Scientist: A tyrosine sits among the lysines and valines on the strands of our target site, in a bacterial AraC-type arabinose-binding/dimerisation domain-containing protein. Our binder is a nanobody, and both chains are numbered sequentially.

Target: MIKAYKLYTDATGNSKVVKGYVPDRQHLPAHQLEFKETPSPAAYDWHPAPCLQYVLTLSGQLEFTTSAAQVFLLKPGDVLLAADLTGAGHKWRLLDDTPWRRAYIRLHSLEDAGFIEDQEQDPL

Starting nanobody: QVQLQESGGGLVQAGGSLRLSCAASGGTSSIFRMAWFRQAPGKAREFAAGIFWRSGNTDYEDSVKGRFTISRDNAKNTMYLQMNSLKPEDTAVYYCAALVLDDWSIVDLRKDYKYWGKGTQVTVSS

Computed backbone of the complex, before any changes:
């Protein structure tokens, strides 16, 4: 299984993040692919995800902060499912001098993502 | 391992000021964030103020906002808490805490602190 983070909006309108996995050798339905590059230095203030998408980081190291005061790092090879479509969202900051290069893969629905939440997290 | 040492506590009259210091030593390059927590008699320990170590960005619990100022001196690996307009309800043991962020981890900025000092007493008399 491939390690992944998922951003989501909780019932109070806050973005939260959980750890999980994407199964290997599984076909996932997808809508659109976009490659993007952002040069260092860069940051982006509070925003929700613009659409439901996977983010595959190819270069750069980022600090992500959710509106629920959670923080995690996104590094080359990391997978993020951005599903916090409402609320205050998250912010990010590029930590190093390497541009953030990534692929966005837009999904039609959350069921298409194949994301499996890490069972070590407290469900309540 | 990170070691934290608080200093600067004491007895002060209401309306007065104190400045707390927290010296960090050991593996300090892993510190992502430092914070002050406080524990009043008979109460749970609570977050008071935090600072992101690299950026210097700060945040405060509502009851101290505008009266307390957190800062750091990276050259000395030392965090400070300037406490102004002190009230009797600020009487507590004040703890320095350090938060580290590892790969494949998620941390809560208000509660996931790994390293703690022994605390310093602040007493505000009426």
């Amino acid at each position: 299984m491939i390690k992944a983070y998922k951003l989501y909006t909780d019932a109070t309108g806050n973005s939260k993040v959980v750890k999980g996995y994407v199964p290997d050798r599984q076909h996932l339905p997808a809508h659109q692919l976009e490659f993007k590059e952002t040069p260092s230095p860069a940051a982006y203030d509070w925003h929700p995800a613009p659409c439901l998408q996977y983010v595959l980081t190819l270069s750069g190291q980022l600090e992500f902060t959710t509106s629920a005061a959670q923080v995690f790092l996104l590094k080359p090879g990391d997978v993020l499912l951005a599903a916090d479509l409402t609320g205050a969202g998250h912010k990010w900051r590029l930590l190093d001098d390497t541009p953030w290069r990534r692929a966005y893969i837009r999904l039609h629905s959350l069921e298409d993502a194949g994301f499996i939440e890490d069972q070590e997290q407290d469900p309540l | 391992q990170v070691q934290l040492q608080e200093s600067g506590g004491g007895l002060v009259q209401a309306g007065g000021s104190l400045r707390l210091s927290c010296a960090a030593s050991g593996g300090t390059s892993s510190i992502f964030r430092m914070a002050w927590f406080r524990q009043a008699p008979g109460k749970a320990r609570e977050f008071a103020a935090g600072i992101f170590w690299r950026s210097g960005n700060t945040d405060y619990e509502d009851s101290v906002k505008g009266r307390f100022t957190i800062s750091r001196d990276n050259a000395k690996n030392t965090m400070y808490l300037q406490m102004n307009s002190l009230k009797p309800e600020d009487t507590a043991v004040y703890y320095c805490a350090a938060l580290v962020l590892d790969d494949w981890s998620i941390v809560d900025l208000r509660k996931d602190y790994k390293y703690w000092g022994k605390g310093t007493q602040v007493t505000v008399s009426s």

Where do they meet?

Colleague: Mostly along the nanobody's CDR3, which covers that tyrosine, target Y5, and pairs its backbone with target A69 and V71. Every structure and outcome here is computed, so binding is a prediction and never a measurement.

Scientist: What does W104T+D108F do in CDR3?

Colleague: It is predicted to be very harmful, and no reliable pose emerges. Nanobody W104 lies against target K3, A4, Y5, K19 and Y21, while D108 only grazes A68 and A69. Threonine probably cannot cover the same surface, though either mutation could be responsible.

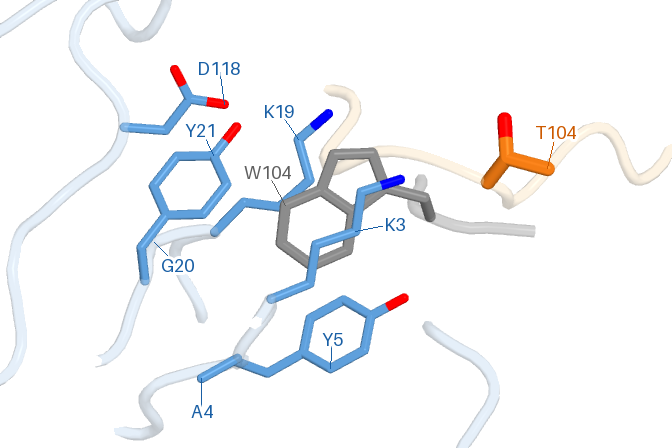
W104T laid onto the earlier pose near target Y5, K19 and Y21, with the old side chain gray, the new one orange and target residues blue. In every panel, a dashed line is a polar contact in that particular model; the text counts only contacts that most of the models share.

Scientist: And L101I+D103G, in the same loop?

Colleague: The pair is predicted to be harmless, with no gain. Isoleucine keeps target L73 and trades F72 for V71. Glycine gives up the salt bridge to target K75, which suggests that bridge is dispensable. We keep the starting design.

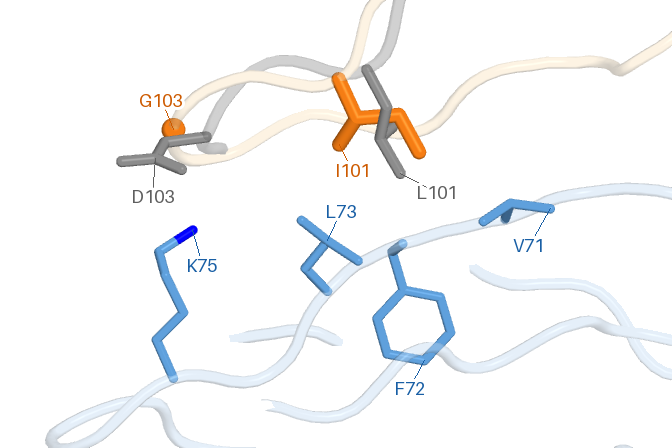
L101I+D103G beside target V71, F72, L73 and K75.

Scientist: How about D103Y+I106V?

Colleague: It comes out level in the prediction. Tyrosine rests against target K75 without a salt bridge. Valine, branched like isoleucine but a carbon smaller, loses target V18 yet keeps Y5, V17, K19 and Q70, apparently enough.

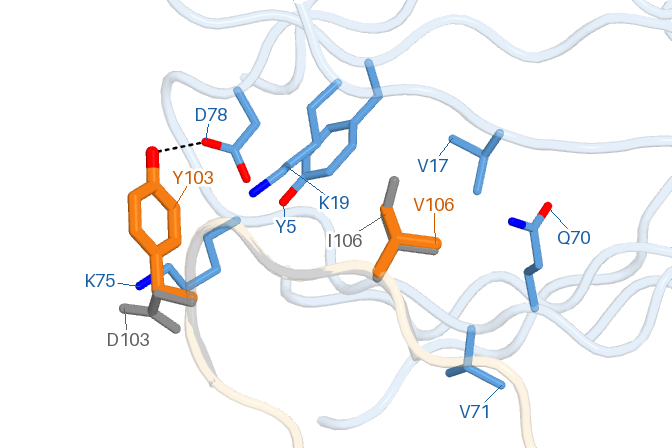
D103Y+I106V near target Y5, V17, K19, Q70 and K75.

Scientist: What happens with L101Y+L109D?

Colleague: This mutant is expected to reduce affinity. Tyrosine keeps target L73 but loses F72. Aspartate preserves the backbone hydrogen bond to target A69, but puts a charge against nonpolar A69 and V71, where leucine lay. That may be the cost, though neither mutation appears alone.

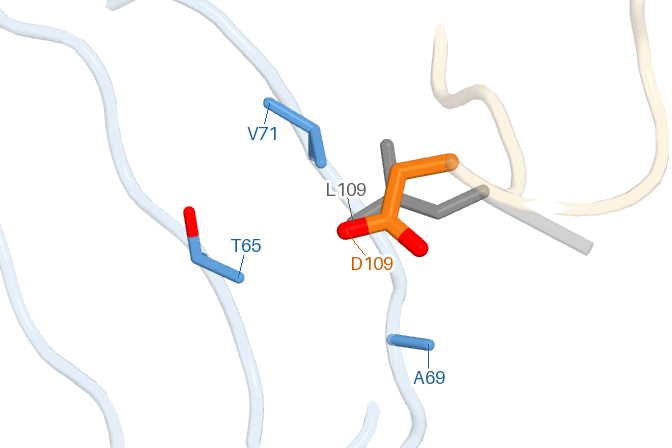
L109D beside target A69 and V71.

Scientist: Suppose we combine CDR2 and CDR3, with S55Q+W104D?

Colleague: Predicted binding is about unchanged. Serine only brushes target R93, whereas glutamine lies against it and hydrogen-bonds to E63. Aspartate loses tryptophan's packing, keeps the backbone bond to target K19 and takes over the K75 salt bridge from nanobody D103. The new polar contacts may offset the missing ring.

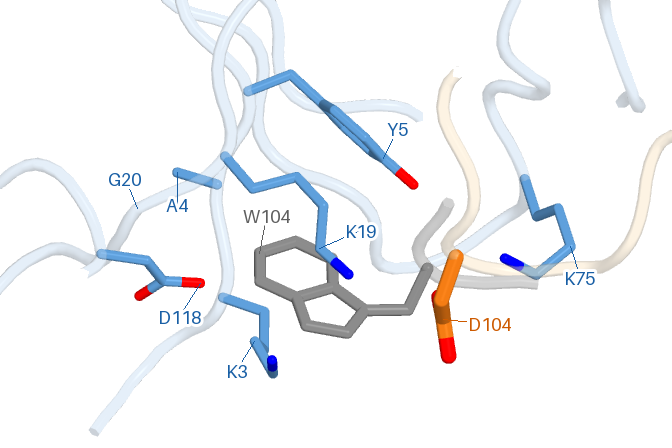
W104D near target Y5, K19 and K75.

Scientist: What about F32N+I106S, which brings in CDR1?

Colleague: It is less likely to bind, by the model. Asparagine loses phenylalanine's contacts with target E63 and V71, and serine hardly reaches the surface isoleucine covers around V17 and Q70. Nanobody W104 also loses its backbone bond to target K19. Both smaller, polar side chains plausibly sacrifice useful packing.

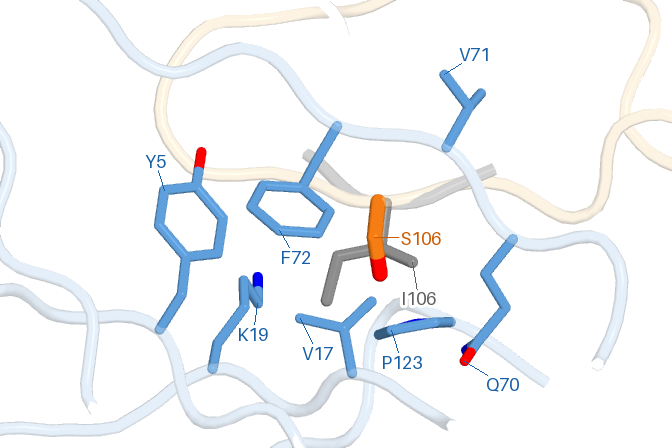
I106S near target Y5, V17, K19 and Q70.

Scientist: And R110K, in CDR3?

Colleague: That is predicted to be harmless. Arginine skims target A68 and A69, and lysine skims A69 with the same charge. The starting design remains the current lead.

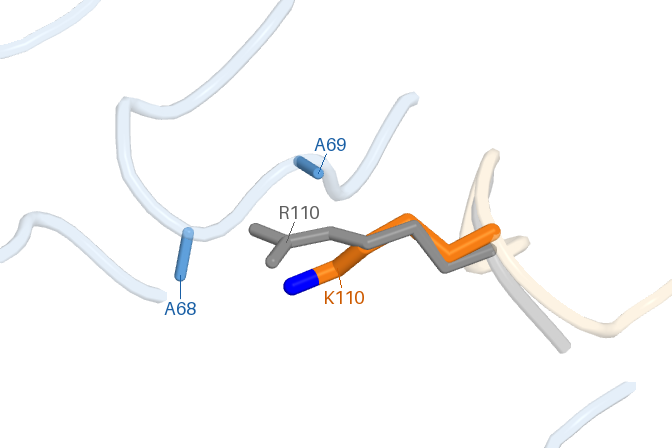
R110K beside target A68 and A69.

Scientist: How does D102R+S105I fare?

Colleague: It comes out ahead in the prediction and becomes the current lead. The contacts do little to explain why. Aspartate has no steady partner and arginine just grazes target L73, while isoleucine, like serine, only brushes Y5, V71 and F72. A more nonpolar residue may suit that neighborhood, but the credit belongs to the pair.

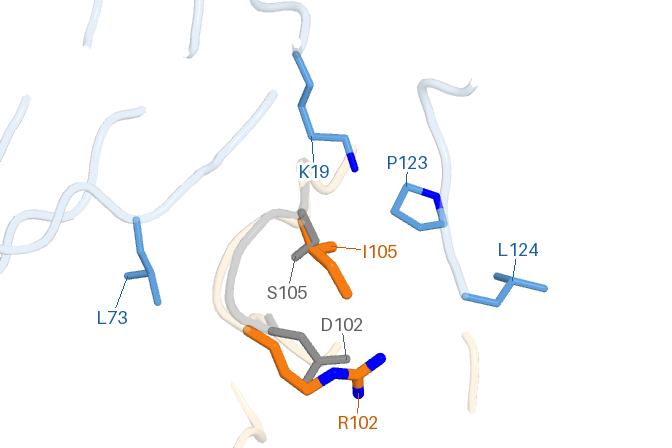
D102R+S105I near target K19, L73, P123 and L124.

Scientist: On that background, what does S55V+I106F do?

Colleague: It is predicted to diminish binding sharply, leaving no dependable pose. Nanobody S55 has no steady contact to lose here, so suspicion falls on I106F. A rigid ring may not fit where isoleucine sits among target Y5, V17 and Q70.

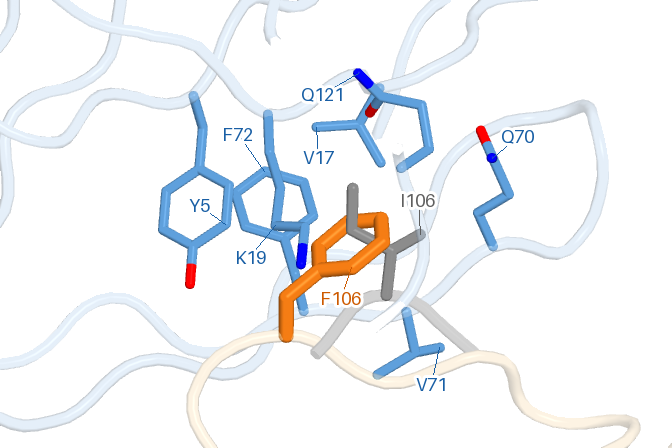
I106F near target Y5, V17, K19 and Q70.

Scientist: And W104E by itself?

Colleague: It falls far behind in the prediction, with no trustworthy pose. Tryptophan's packing on target K3, A4, Y5 and K19 seems hard to replace with a charge, despite those lysines. The tolerated aspartate comes with S55Q and an earlier lead, so it establishes no general welcome for acids.

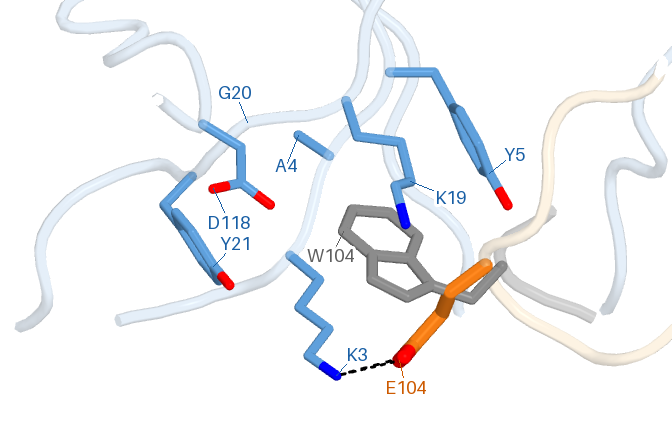
W104E among target K3, A4, Y5 and K19.

Scientist: What about I106M?

Colleague: It is expected to reduce affinity greatly, and the model finds no convincing pose. Methionine is nonpolar too, but longer and unbranched. Given the valine mutant, I infer that the surface around target V17 and Q70 prefers a compact, branched shape.

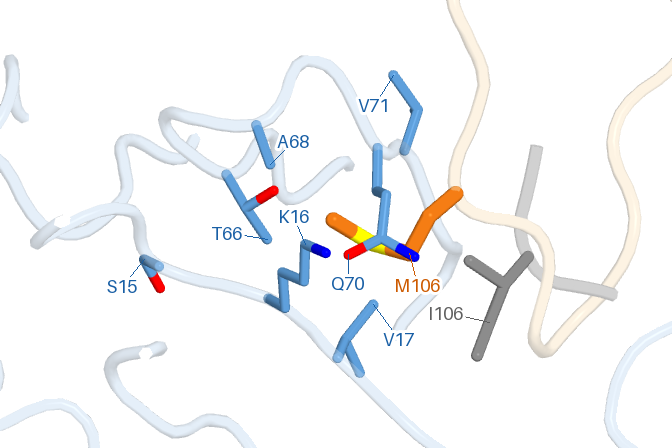
I106M laid onto the earlier pose near target V17, Q70 and V71.

Scientist: And next door, I105M?

Colleague: This one is predicted to boost binding, and joins the current lead. Both side chains make only glancing contact with target Y5, V71 and F72, so the contacts leave the gain unexplained. Methionine's flexibility might help the loop settle.

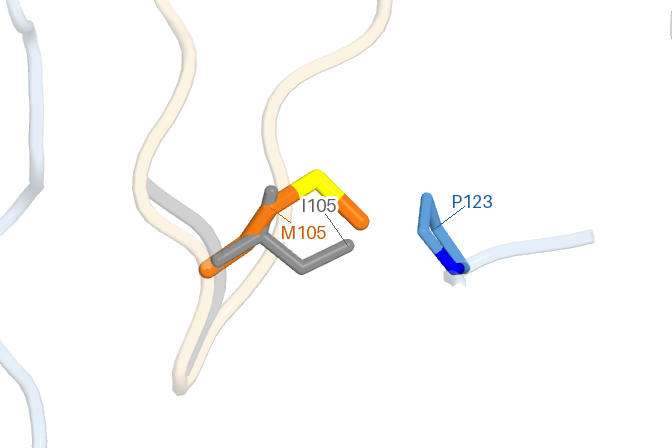
I105M beside target P123.

Scientist: How does W104F compare?

Colleague: It comes out behind in the prediction. Phenylalanine retains target K3, A4, Y5 and K19, along with the backbone bonds to Y5 and K19, but misses Y21. The larger tryptophan probably covers this patch better.

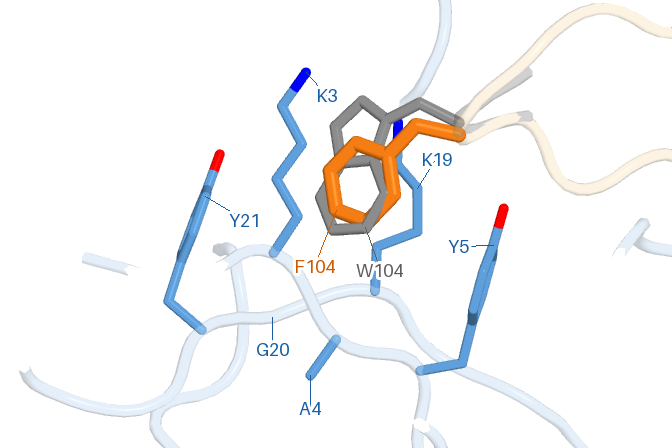
W104F among target K3, Y5, K19 and Y21.

Scientist: What of F32I+W104M?

Colleague: That mutant is much less likely to bind, by the model. Isoleucine keeps target V71 but loses E63. Methionine keeps the backbone bonds, yet packs against only target K3 and Y5. Shrinking that coverage is a plausible cause, although both rings go at once.

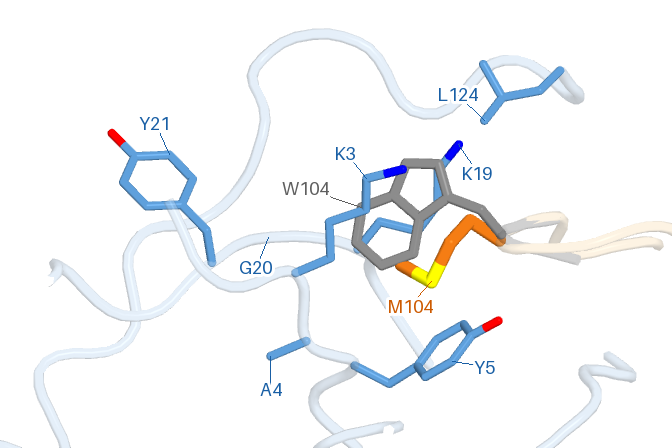
W104M near target K3, Y5, K19 and Y21.

Scientist: And F32Y+S55D, in CDR1 and CDR2?

Colleague: Together they are predicted to be helpful, and both enter the current lead. Tyrosine preserves the packing on target E63 and V71, and its hydroxyl allows a hydrogen bond to E63. Aspartate turns serine's faint contact with target R93 into a salt bridge. Either or both could supply the gain.

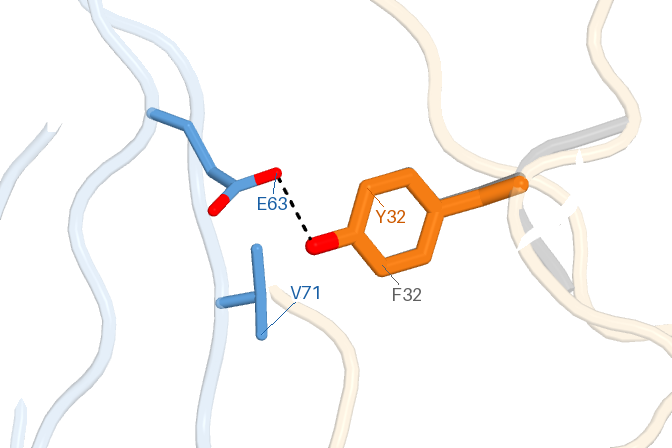
F32Y beside target E63 and V71.

Scientist: What does L101R+R110E do?

Colleague: It is predicted to be strongly harmful. Arginine at 101 loses leucine's contact with target V71 and brings a positive charge close to K75. Glutamate loses the hydrogen bond that R110 makes to the target A68 backbone in the current lead, along with its packing on A69. Repulsion and lost contacts may both count.

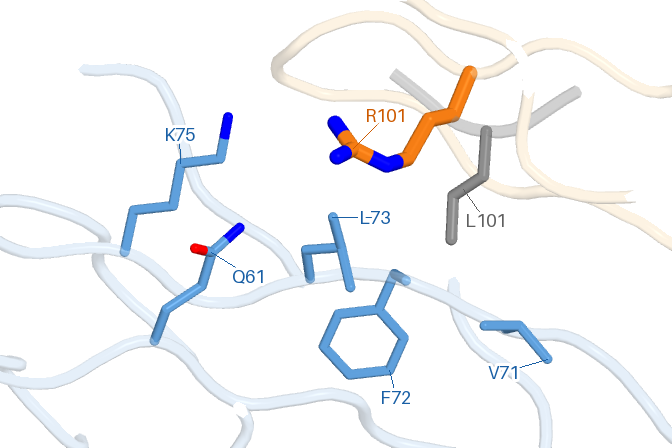
L101R near target V71, L73 and K75.

Scientist: How about R102K+D103G?

Colleague: It is expected to leave affinity about the same, so the current lead stays. Lysine grazes target L73 just as arginine does, and glycine again drops the K75 salt bridge at no evident cost.

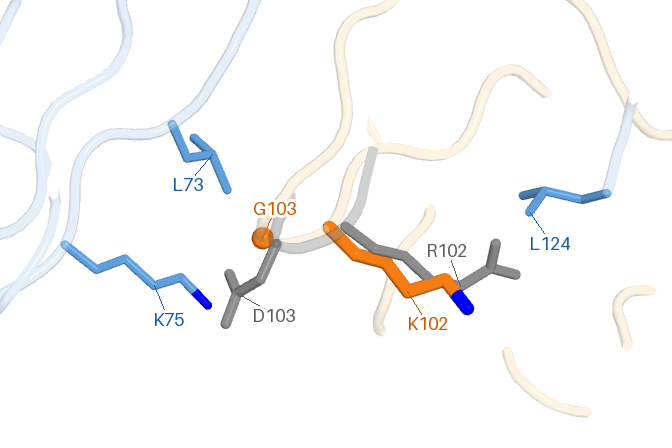
R102K+D103G near target L73, K75 and L124.

Scientist: And Y32L+R102L?

Colleague: It draws level in the prediction and is not carried forward. Leucine at 32 holds target V71 but loses E63, so that hydrogen bond looks optional. Leucine at 102 still only brushes target L73, suggesting that a positive charge is unnecessary there.

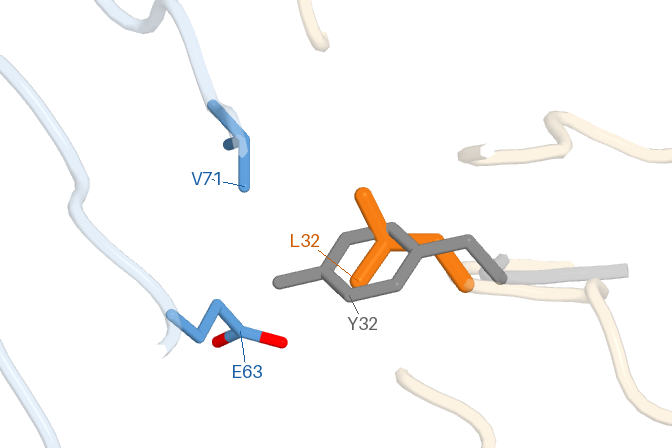
Y32L beside target E63 and V71.

Scientist: Which design is best overall?

Colleague: The one carrying F32Y+S55D+D102R+S105M. It comes out far ahead of the start in the prediction, with a confidently modelled interface.

Final nanobody: QVQLQESGGGLVQAGGSLRLSCAASGGTSSIYRMAWFRQAPGKAREFAAGIFWRDGNTDYEDSVKGRFTISRDNAKNTMYLQMNSLKPEDTAVYYCAALVLRDWMIVDLRKDYKYWGKGTQVTVSS

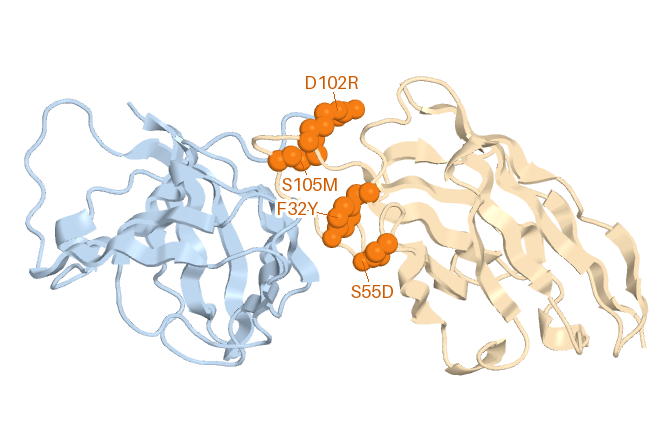
The final complex, with the target pale blue, the nanobody pale orange and the side chains that differ from the start as orange spheres.

Scientist: So what does this target want from a binder?

Colleague: The predictions favor a CDR3 with tryptophan at 104, spread across target K3, A4, Y5, K19 and Y21, and a compact, branched side chain at 106 against Y5, V17 and Q70. Nanobody V107 and L109 pair their backbones with target V71 and A69. Nonpolar residues seem to suit 101 and 109, methionine is preferred at 105, and arginine or lysine serves at 110. Tyrosine at 32 and aspartate at 55 are favored as a pair, facing target E63 and R93, while 102 and 103 accept varied side chains.

Avoid methionine at 106, and phenylalanine or glutamate at 104. With less certainty, since they come in pairs, avoid threonine or methionine at 104, serine or a ring at 106, acids at 109 and 110, and a positive charge at 101 beside target K75.